A surface crowded with arginine and lysine poses a chemical problem for a binder. Charged groups are comfortable in water, so a partner has to replace the water it displaces with well-placed contacts, while also fitting the aromatic rings that lie between the charges. The target here, a Bacteroides RNA 2',3'-cyclic phosphodiesterase, presents such a surface.

Target sequence: MRIYIGVDLPAYVKQSLFESQLQMKKLGLKGSWKPMEYLHITLEFLGETADESIPVLAKIIDKIALENKAFRLHIDRLGAFPSFPRAHTLWAGVGGSVNKLFELWACIHEELEKNGFVLQKSPFKPHISLLSRPKELVDLSSFSLKRPGQFTISEVIIFESKQVDGKRIYPALHRARLKM

The starting design was a helical minibinder of 68 residues: GYSFEYLKSKALEYLEKKDPPLANEFIWMAKEYLKKHGKSKKLSEEIDKIGDKMEDEYPEEELSKLFQ

The two are predicted to dock like this:
Amino acid sequence: MRIYIGVDLPAYVKQSLFESQLQMKKLGLKGSWKPMEYLHITLEFLGETADESIPVLAKIIDKIALENKAFRLHIDRLGAFPSFPRAHTLWAGVGGSVNKLFELWACIHEELEKNGFVLQKSPFKPHISLLSRPKELVDLSSFSLKRPGQFTISEVIIFESKQVDGKRIYPALHRARLKM
Amino acid sequence: GYSFEYLKSKALEYLEKKDPPLANEFIWMAKEYLKKHGKSKKLSEEIDKIGDKMEDEYPEEELSKLFQ
Repeated sequence: MRIYIGVDLPAYVKQSLFESQLQMKKLGLKGSWKPMEYLHITLEFLGETADESIPVLAKIIDKIALENKAFRLHIDRLGAFPSFPRAHTLWAGVGGSVNKLFELWACIHEELEKNGFVLQKSPFKPHISLLSRPKELVDLSSFSLKRPGQFTISEVIIFESKQVDGKRIYPALHRARLKM
Repeated sequence: GYSFEYLKSKALEYLEKKDPPLANEFIWMAKEYLKKHGKSKKLSEEIDKIGDKMEDEYPEEELSKLFQ
């Protein structure tokens, strides 16, 4: 299974980001838009993972969740990877308790390495992907993301990424609630 | 400069070699070629199919991390 660890967003945040996606579409921006139901922050990518490892992964994530408090974020500005002129990915940034987000990521990253998972070494850059492979770039210099206010990150989720009927879906395999 | 067909063939070659960053460089160069030499719906669709193939093999979350 292709496995990710991430955090989900409340429905009102997803709705607000979807409205920003619609505004960008009205400006003529085209590409592969992330469906509203799959808007999230990825913490770790595990790649192809043996099915037998999922129960072990779930126990690791449960332990980490018991040791980390829920925290608040807000939507920040629009960004791009690698850059706006050469964008493969347009994304929403996050602000707020970003130090807590990095601490949560670091706990997961370190514990997974200790348990023999092979992880990517690239830096953690928190973001919410909105659009991949833009077909034509438009002038976004005056565009701003809608800001729905603060929201709480209260769960860590193990996702699968798989193709079903030519569409990529992201079913949740496990949810671990952070400390209150 | 490179022809569109050369750029397209190199994008496919590096995707087959499991090198998404280099494949993406040639995809980008092919898109720049079309911008500079006039848009073609057919040629745009050909390069889009290579991008689709890359995302079938590498989910967006993986590609975005590789392309940071």

All structures here were computed, and every verdict on binding is a prediction from a modelled interface, not a measurement. Each variant was made from the current lead, initially the starting design, and compared with it. The changed residues are always the binder's, and the partners they touch are the target's.

## Variant 1: positions 28 and 62

The changes were tryptophan 28 to lysine and glutamate 62 to tryptophan. Trp28 had rested against the target's Arg86, while Glu62 formed a salt bridge with Arg2 and lay against Phe45. The variant was a far poorer predicted binder, with no reliable placement on the target. Losing an acid beside one arginine and adding a positive charge beside another may both have hurt.

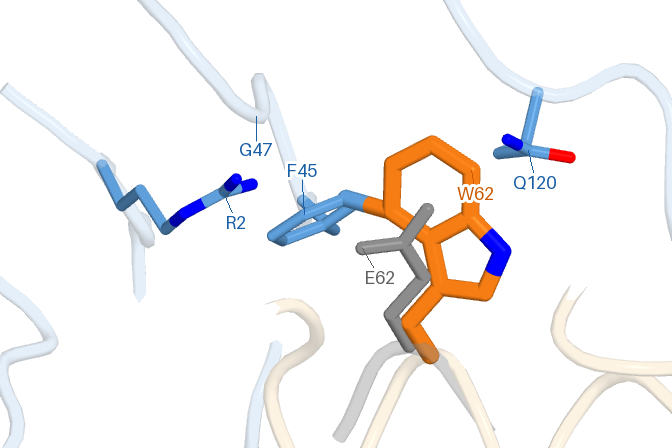
Glutamate 62 to tryptophan near Arg2 and Phe45, with the old side chain gray, the new one orange and target residues blue. The close-ups each come from a single predicted structure, whose polar contacts are dashed; the text counts only contacts that most of the models share.

## Variant 2: positions 57 and 67

Glutamate 57 to lysine was paired with phenylalanine 67 to tyrosine. Glu57 had only grazed Arg2, and Phe67 leaned on His88. This pair ranked worse, and its binding position was uncertain. A lysine near Arg2 could be repelled, though the added hydroxyl at 67 might also have contributed.

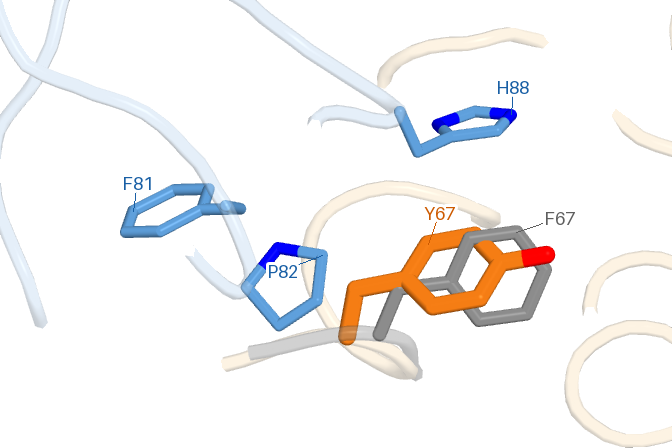
Phenylalanine 67 to tyrosine, with the target's Phe81, Pro82 and His88.

## Variant 3: positions 57 and 61

Next came glutamate 57 to glutamine, at the edge of Arg2, and glutamate 61 to aspartate. Glu61 had paired with Lys34 and touched Tyr4, His40 and Tyr170. The changes were predicted to be harmless, and the lead stayed. Gln57 still brushed Arg2. Asp61 kept Lys34 and Tyr4, lost Tyr170, and hydrogen-bonded to His40 and Thr42, so a shorter acid apparently served about as well.

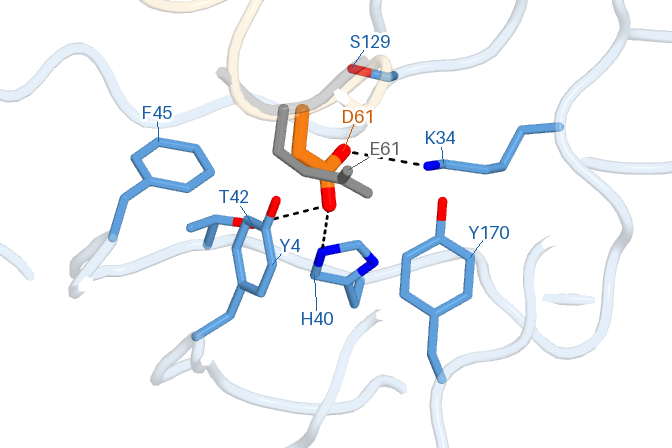
Glutamate 61 to aspartate among the target's Tyr4, Lys34, His40, Thr42 and Tyr170.

## Variant 4: positions 28, 39 and 64

This variant combined tryptophan 28 to phenylalanine, lysine 39 to asparagine and serine 64 to glutamate. The old residues had touched Arg86, Glu136 and Thr89, respectively. It ranked about level with the current lead and was not carried forward. Phe28 lay against Pro85 and Arg86, and Glu64 added hydrogen bonds to His127 and Ser129. Salt bridges were lost at binder positions 39 and 55, so gains and losses may have cancelled.

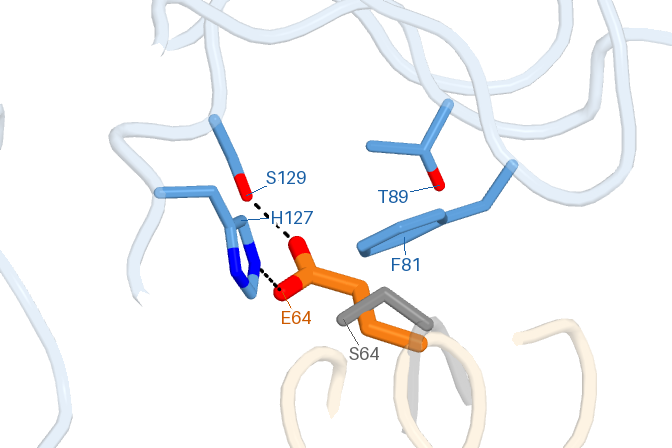
Serine 64 to glutamate beside the target's Thr89, His127 and Ser129.

## Variant 5: positions 25 and 59

Glutamate 25 to glutamine altered a salt-bridge partner of Arg86, and proline 59 to phenylalanine altered a loop residue nestled against Arg2, Tyr4 and Arg168. The result was expected to be a much weaker binder, and no trustworthy complex emerged. The ring may have been too bulky, and the lost charge could have added to the cost.

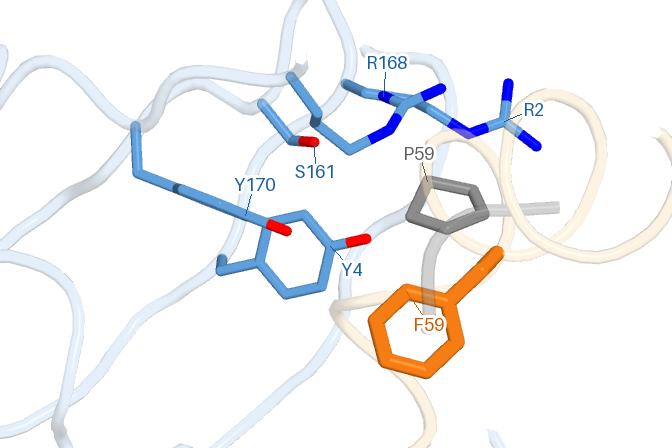
Proline 59 to phenylalanine, overlaid on the earlier design's pose near the target's Arg2, Tyr4 and Arg168.

## Variant 6: positions 57, 62 and 67

The changes were glutamate 57 to proline, glutamate 62 to isoleucine and phenylalanine 67 to asparagine. Both glutamates had been near Arg2, with Glu62 making the salt bridge, and Phe67 had touched His88. Together they were predicted to impair binding severely, leaving the pose in doubt. Isoleucine cannot pair with arginine, asparagine offers little nonpolar surface, and proline may have strained the third helix.

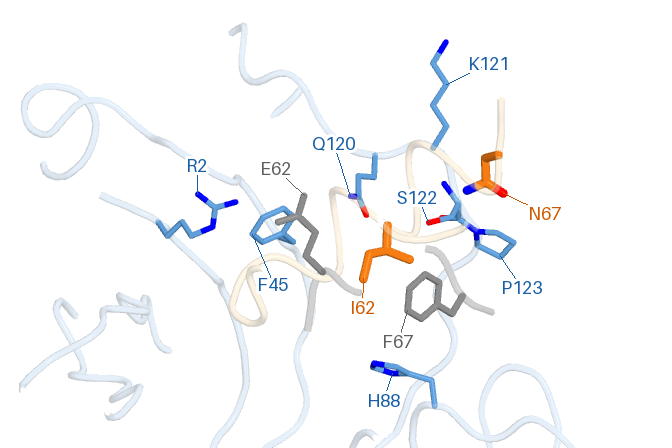
Phenylalanine 67 to asparagine and glutamate 62 to isoleucine, overlaid on the earlier design's pose with the target's Arg2, Phe45 and His88.

## Variant 7: positions 41, 51 and 65

Lysine 41 to glycine came with glycine 51 to lysine and lysine 65 to leucine. Lys41 had no lasting target contact, Gly51 skimmed Arg133, and Lys65 lay along Gln120 and Ser122. The variant ranked worse and could not be placed with confidence. A new positive charge near Arg133 is one plausible cause.

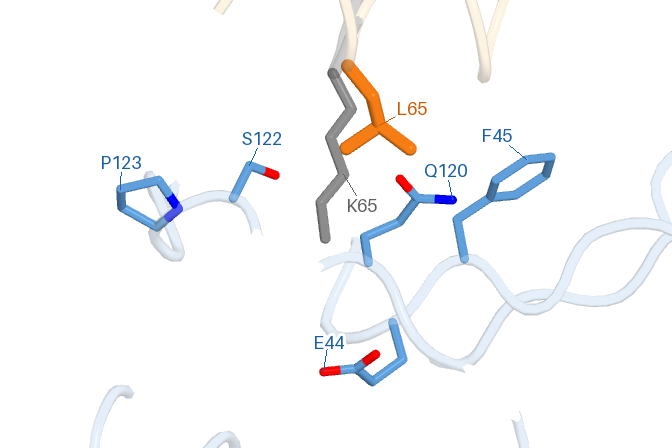
Lysine 65 to leucine near the target's Gln120 and Ser122.

## Variant 8: positions 52, 59 and 61

This set was aspartate 52 to tryptophan, proline 59 to valine and glutamate 61 to tryptophan. The acids had paired with Arg133 and Lys34, respectively, and Pro59 sat against Arg2, Tyr4 and Arg168. It was a far poorer predicted binder, without a dependable pose. Exchanging salt bridges for large rings probably sacrificed both charge pairing and fit.

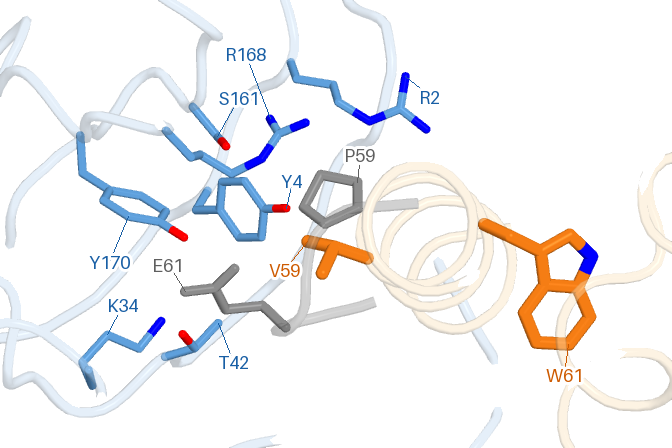
Glutamate 61 to tryptophan and proline 59 to valine, overlaid on the earlier design's pose near the target's Arg2, Tyr4, Lys34 and Arg168.

## Variant 9: positions 25, 31 and 62

Glutamate 25 to aspartate, lysine 31 to histidine and glutamate 62 to asparagine were tried together. The glutamates had bridged to Arg86 and Arg2, while Lys31 barely reached Pro134. The combination was predicted to be harmful, and its placement remained unresolved. Asparagine is polar but uncharged, so it may have been an inadequate partner for Arg2.

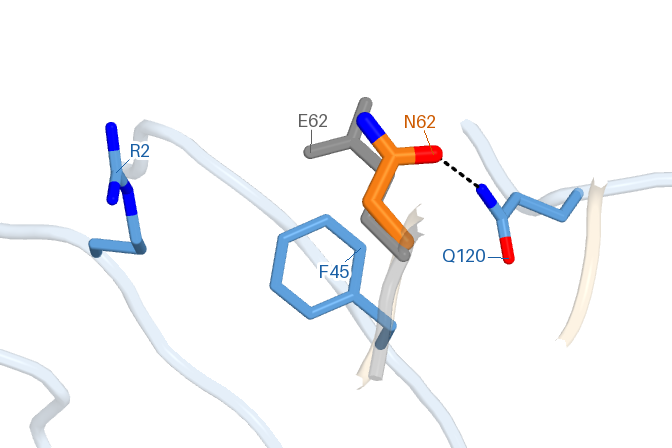
Glutamate 62 to asparagine with the target's Arg2, Phe45 and Gln120.

## Variant 10: positions 55, 57 and 62

Glutamate 55 to serine joined glutamate 57 to proline and glutamate 62 to isoleucine. Glu55 had engaged Ser132 and Arg133, and the other two faced Arg2. This variant ranked far worse, with no convincing bound arrangement. Stripping three acids from a face that met arginines likely weakened the attraction.

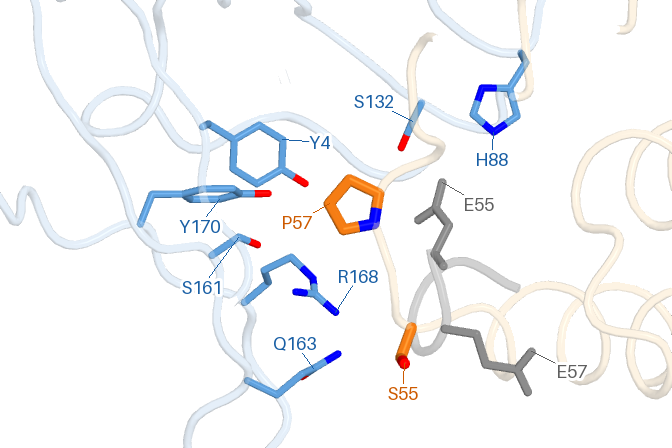
Glutamate 55 to serine and glutamate 57 to proline, overlaid on the earlier design's pose with the target's His88, Ser132 and Arg168.

## Variant 11: positions 48, 51 and 62

The changes were aspartate 48 to serine, glycine 51 to leucine and glutamate 62 to proline. Asp48 had paired with Lys135, Gly51 had grazed Arg133, and Glu62 had paired with Arg2. A weaker binder was expected, and the modelled complex was unreliable. Neither salt bridge could survive these changes, and proline may also have disturbed the fourth helix.

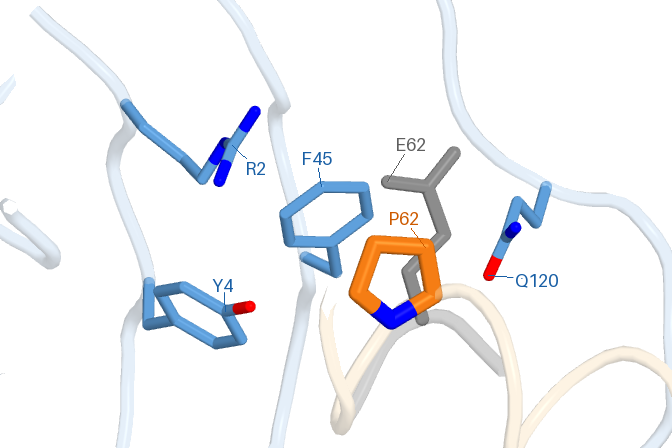
Glutamate 62 to proline near the target's Arg2, Tyr4 and Phe45.

## Variant 12: positions 48, 57 and 59

Aspartate 48 to glutamate was combined with glutamate 57 to glutamine and proline 59 to aspartate. Asp48 had bridged to Lys135, Glu57 had brushed Arg2, and Pro59 had touched Arg2, Tyr4 and Arg168. This was a far better predicted binder, and it became the current lead with all three changes.

Asp59 formed a salt bridge with Arg2 and lay against Phe45. The longer Glu48 reached Arg133, adding a backbone hydrogen bond and a salt bridge, although the binder's Glu55 lost its own bridge there. The binder's Asn24 and Trp28 also gained hydrogen bonds to the target backbone at Arg86 and Ala87. Gln57 made no lasting contact, so the two new acids are the likelier contributors, though neither was tested alone.

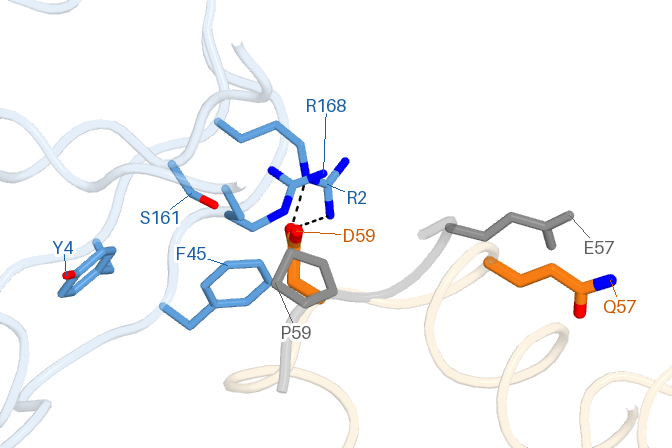
Proline 59 to aspartate and glutamate 57 to glutamine, with the target's Arg2, Phe45 and Arg168.

## Variant 13: positions 25, 32 and 48

This variant carried glutamate 25 to aspartate, glutamate 32 to arginine and glutamate 48 to glutamine. In the current lead, the first two paired with Arg86 and the third with Arg133. The changes were predicted to impair binding. Asp25 kept its salt bridge, but Arg32 only skimmed Pro85 and Arg86, and Gln48 rested on Lys135 instead of Arg133. The lost charge pairs probably explain the decline.

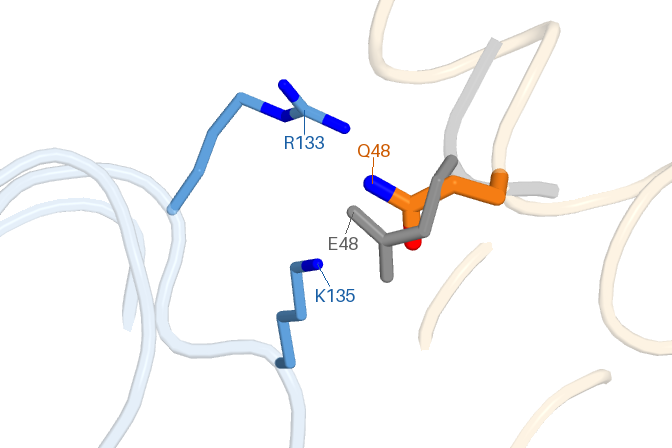
Glutamate 48 to glutamine beside the target's Arg133 and Lys135.

## Variant 14: positions 8, 22 and 55

Lysine 8 to tyrosine and leucine 22 to lysine, both at positions without steady target contacts, accompanied glutamate 55 to aspartate. Glu55 had hydrogen-bonded to His88 and leaned on Arg133. The variant ranked better and became the current lead. Asp55 formed a salt bridge with Arg133, suggesting that the shorter acid placed its charge more usefully. Tyr8 and Lys22 stayed clear of the target, so contacts cannot explain any part they played.

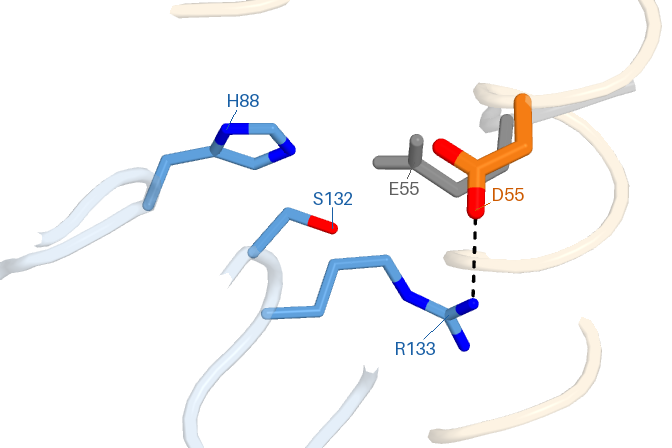
Glutamate 55 to aspartate with the target's His88, Ser132 and Arg133.

## Variant 15: positions 60 and 67

Glutamate 60 to aspartate was paired with phenylalanine 67 to methionine. Glu60 had bridged to Lys34, while Phe67 sat against Phe81, Pro82 and His88. The pair was predicted to be helpful, and both changes entered the current lead. Asp60 kept Lys34 and added a hydrogen bond to Tyr170, and Met67 still touched Phe81 and His88. Nearby, the binder's Glu61 paired with Lys34 and its Asp59 hydrogen-bonded to Ser161. The shorter acid and flexible methionine may have let this stretch settle more comfortably.

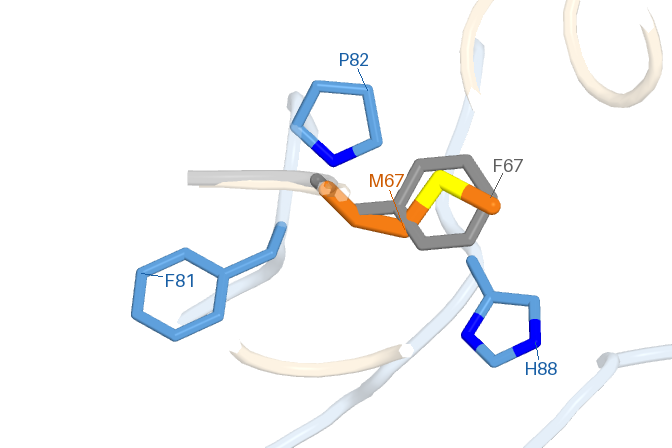
Phenylalanine 67 to methionine against the target's Phe81, Pro82 and His88.

## Variant 16: positions 24 and 29

The changes were asparagine 24 to glutamine and methionine 29 to alanine. Asn24 had hydrogen-bonded to the backbone of Arg86, a residue that Met29 only grazed. This variant was expected to be a weaker binder. Gln24 lay against His88 without the hydrogen bond, and Ala29 lost touch with the target. The binder's Trp28 moved toward Pro82 and His88, giving up Ala87, Pro134 and Glu136, which suggests a poorer seating of the second helix.

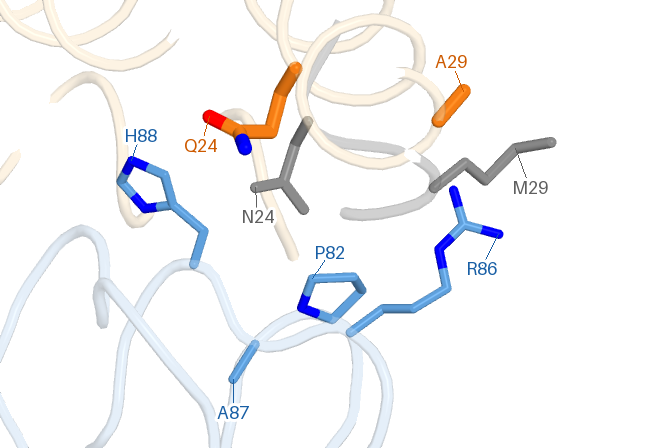
Asparagine 24 to glutamine and methionine 29 to alanine near the target's Arg86, Ala87 and His88.

## Variant 17: positions 59 and 62

Aspartate 59 to asparagine came with glutamate 62 to tyrosine. Both acids had paired with Arg2 and touched Phe45. The variant ranked far worse. Asn59 kept Phe45 and its hydrogen bond to Ser161, and Tyr62 lay against Phe45 and Gln120, but both salt bridges to Arg2 were gone. Packing and hydrogen bonding apparently could not replace the charge.

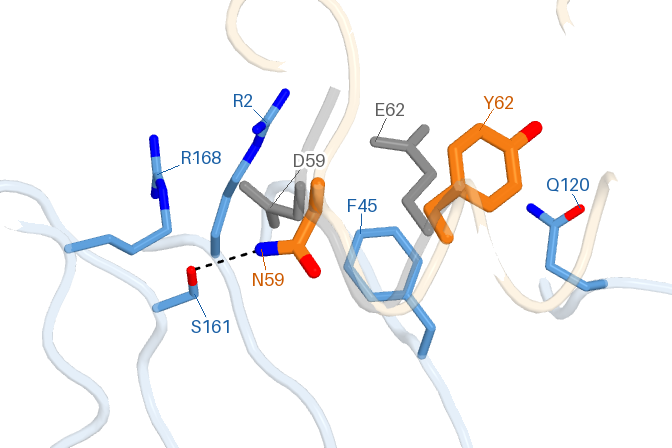
Aspartate 59 to asparagine and glutamate 62 to tyrosine around the target's Arg2, Phe45 and Ser161.

## What this target wants

The best design overall was variant 15, which accumulated the changes of variants 12, 14 and 15. It was a far better predicted binder than the start, with a confidently modelled interface.

Final sequence: GYSFEYLYSKALEYLEKKDPPKANEFIWMAKEYLKKHGKSKKLSEEIEKIGDKMDDQYDDEELSKLMQ

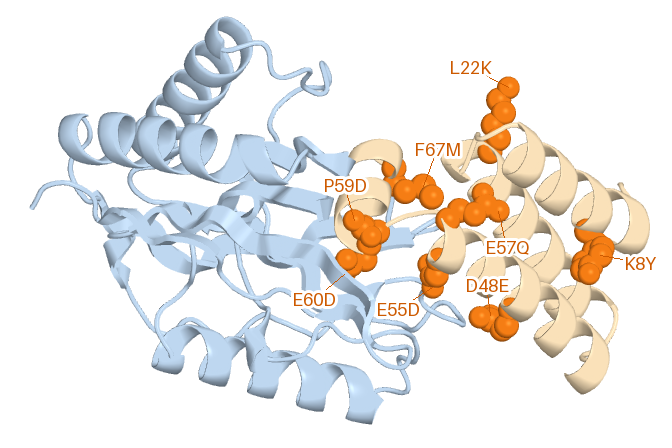
The final complex, with the target pale blue, the binder pale orange and side chains that differ from the start as orange spheres.

The predictions favor clusters of acids around the target's positive charges. The binder's Asp59 and Glu62 met Arg2, its Asp60 and Glu61 met Lys34, its Glu48, Asp52 and Asp55 met Arg133, and its Glu32 met Arg86. Length seemed to matter too: the improved designs carried glutamate at 48 and aspartate at 55 and 60, while either acid appeared acceptable at 61.

Around these charges, the models favor an aromatic residue at binder position 28 against the target's Arg86, a short amide at 24 to reach that arginine's backbone, and nonpolar side chains at 63 and 67 against the target's His88, with 67 also covering Phe81.

They argue against neutralizing the paired acids, placing positive charges beside the target's arginines, or putting nonpolar bulk at 59 and 61. Every variant that replaced the binder's Glu62 ranked worse. Since changes always came in groups, these position-by-position preferences remain inferences.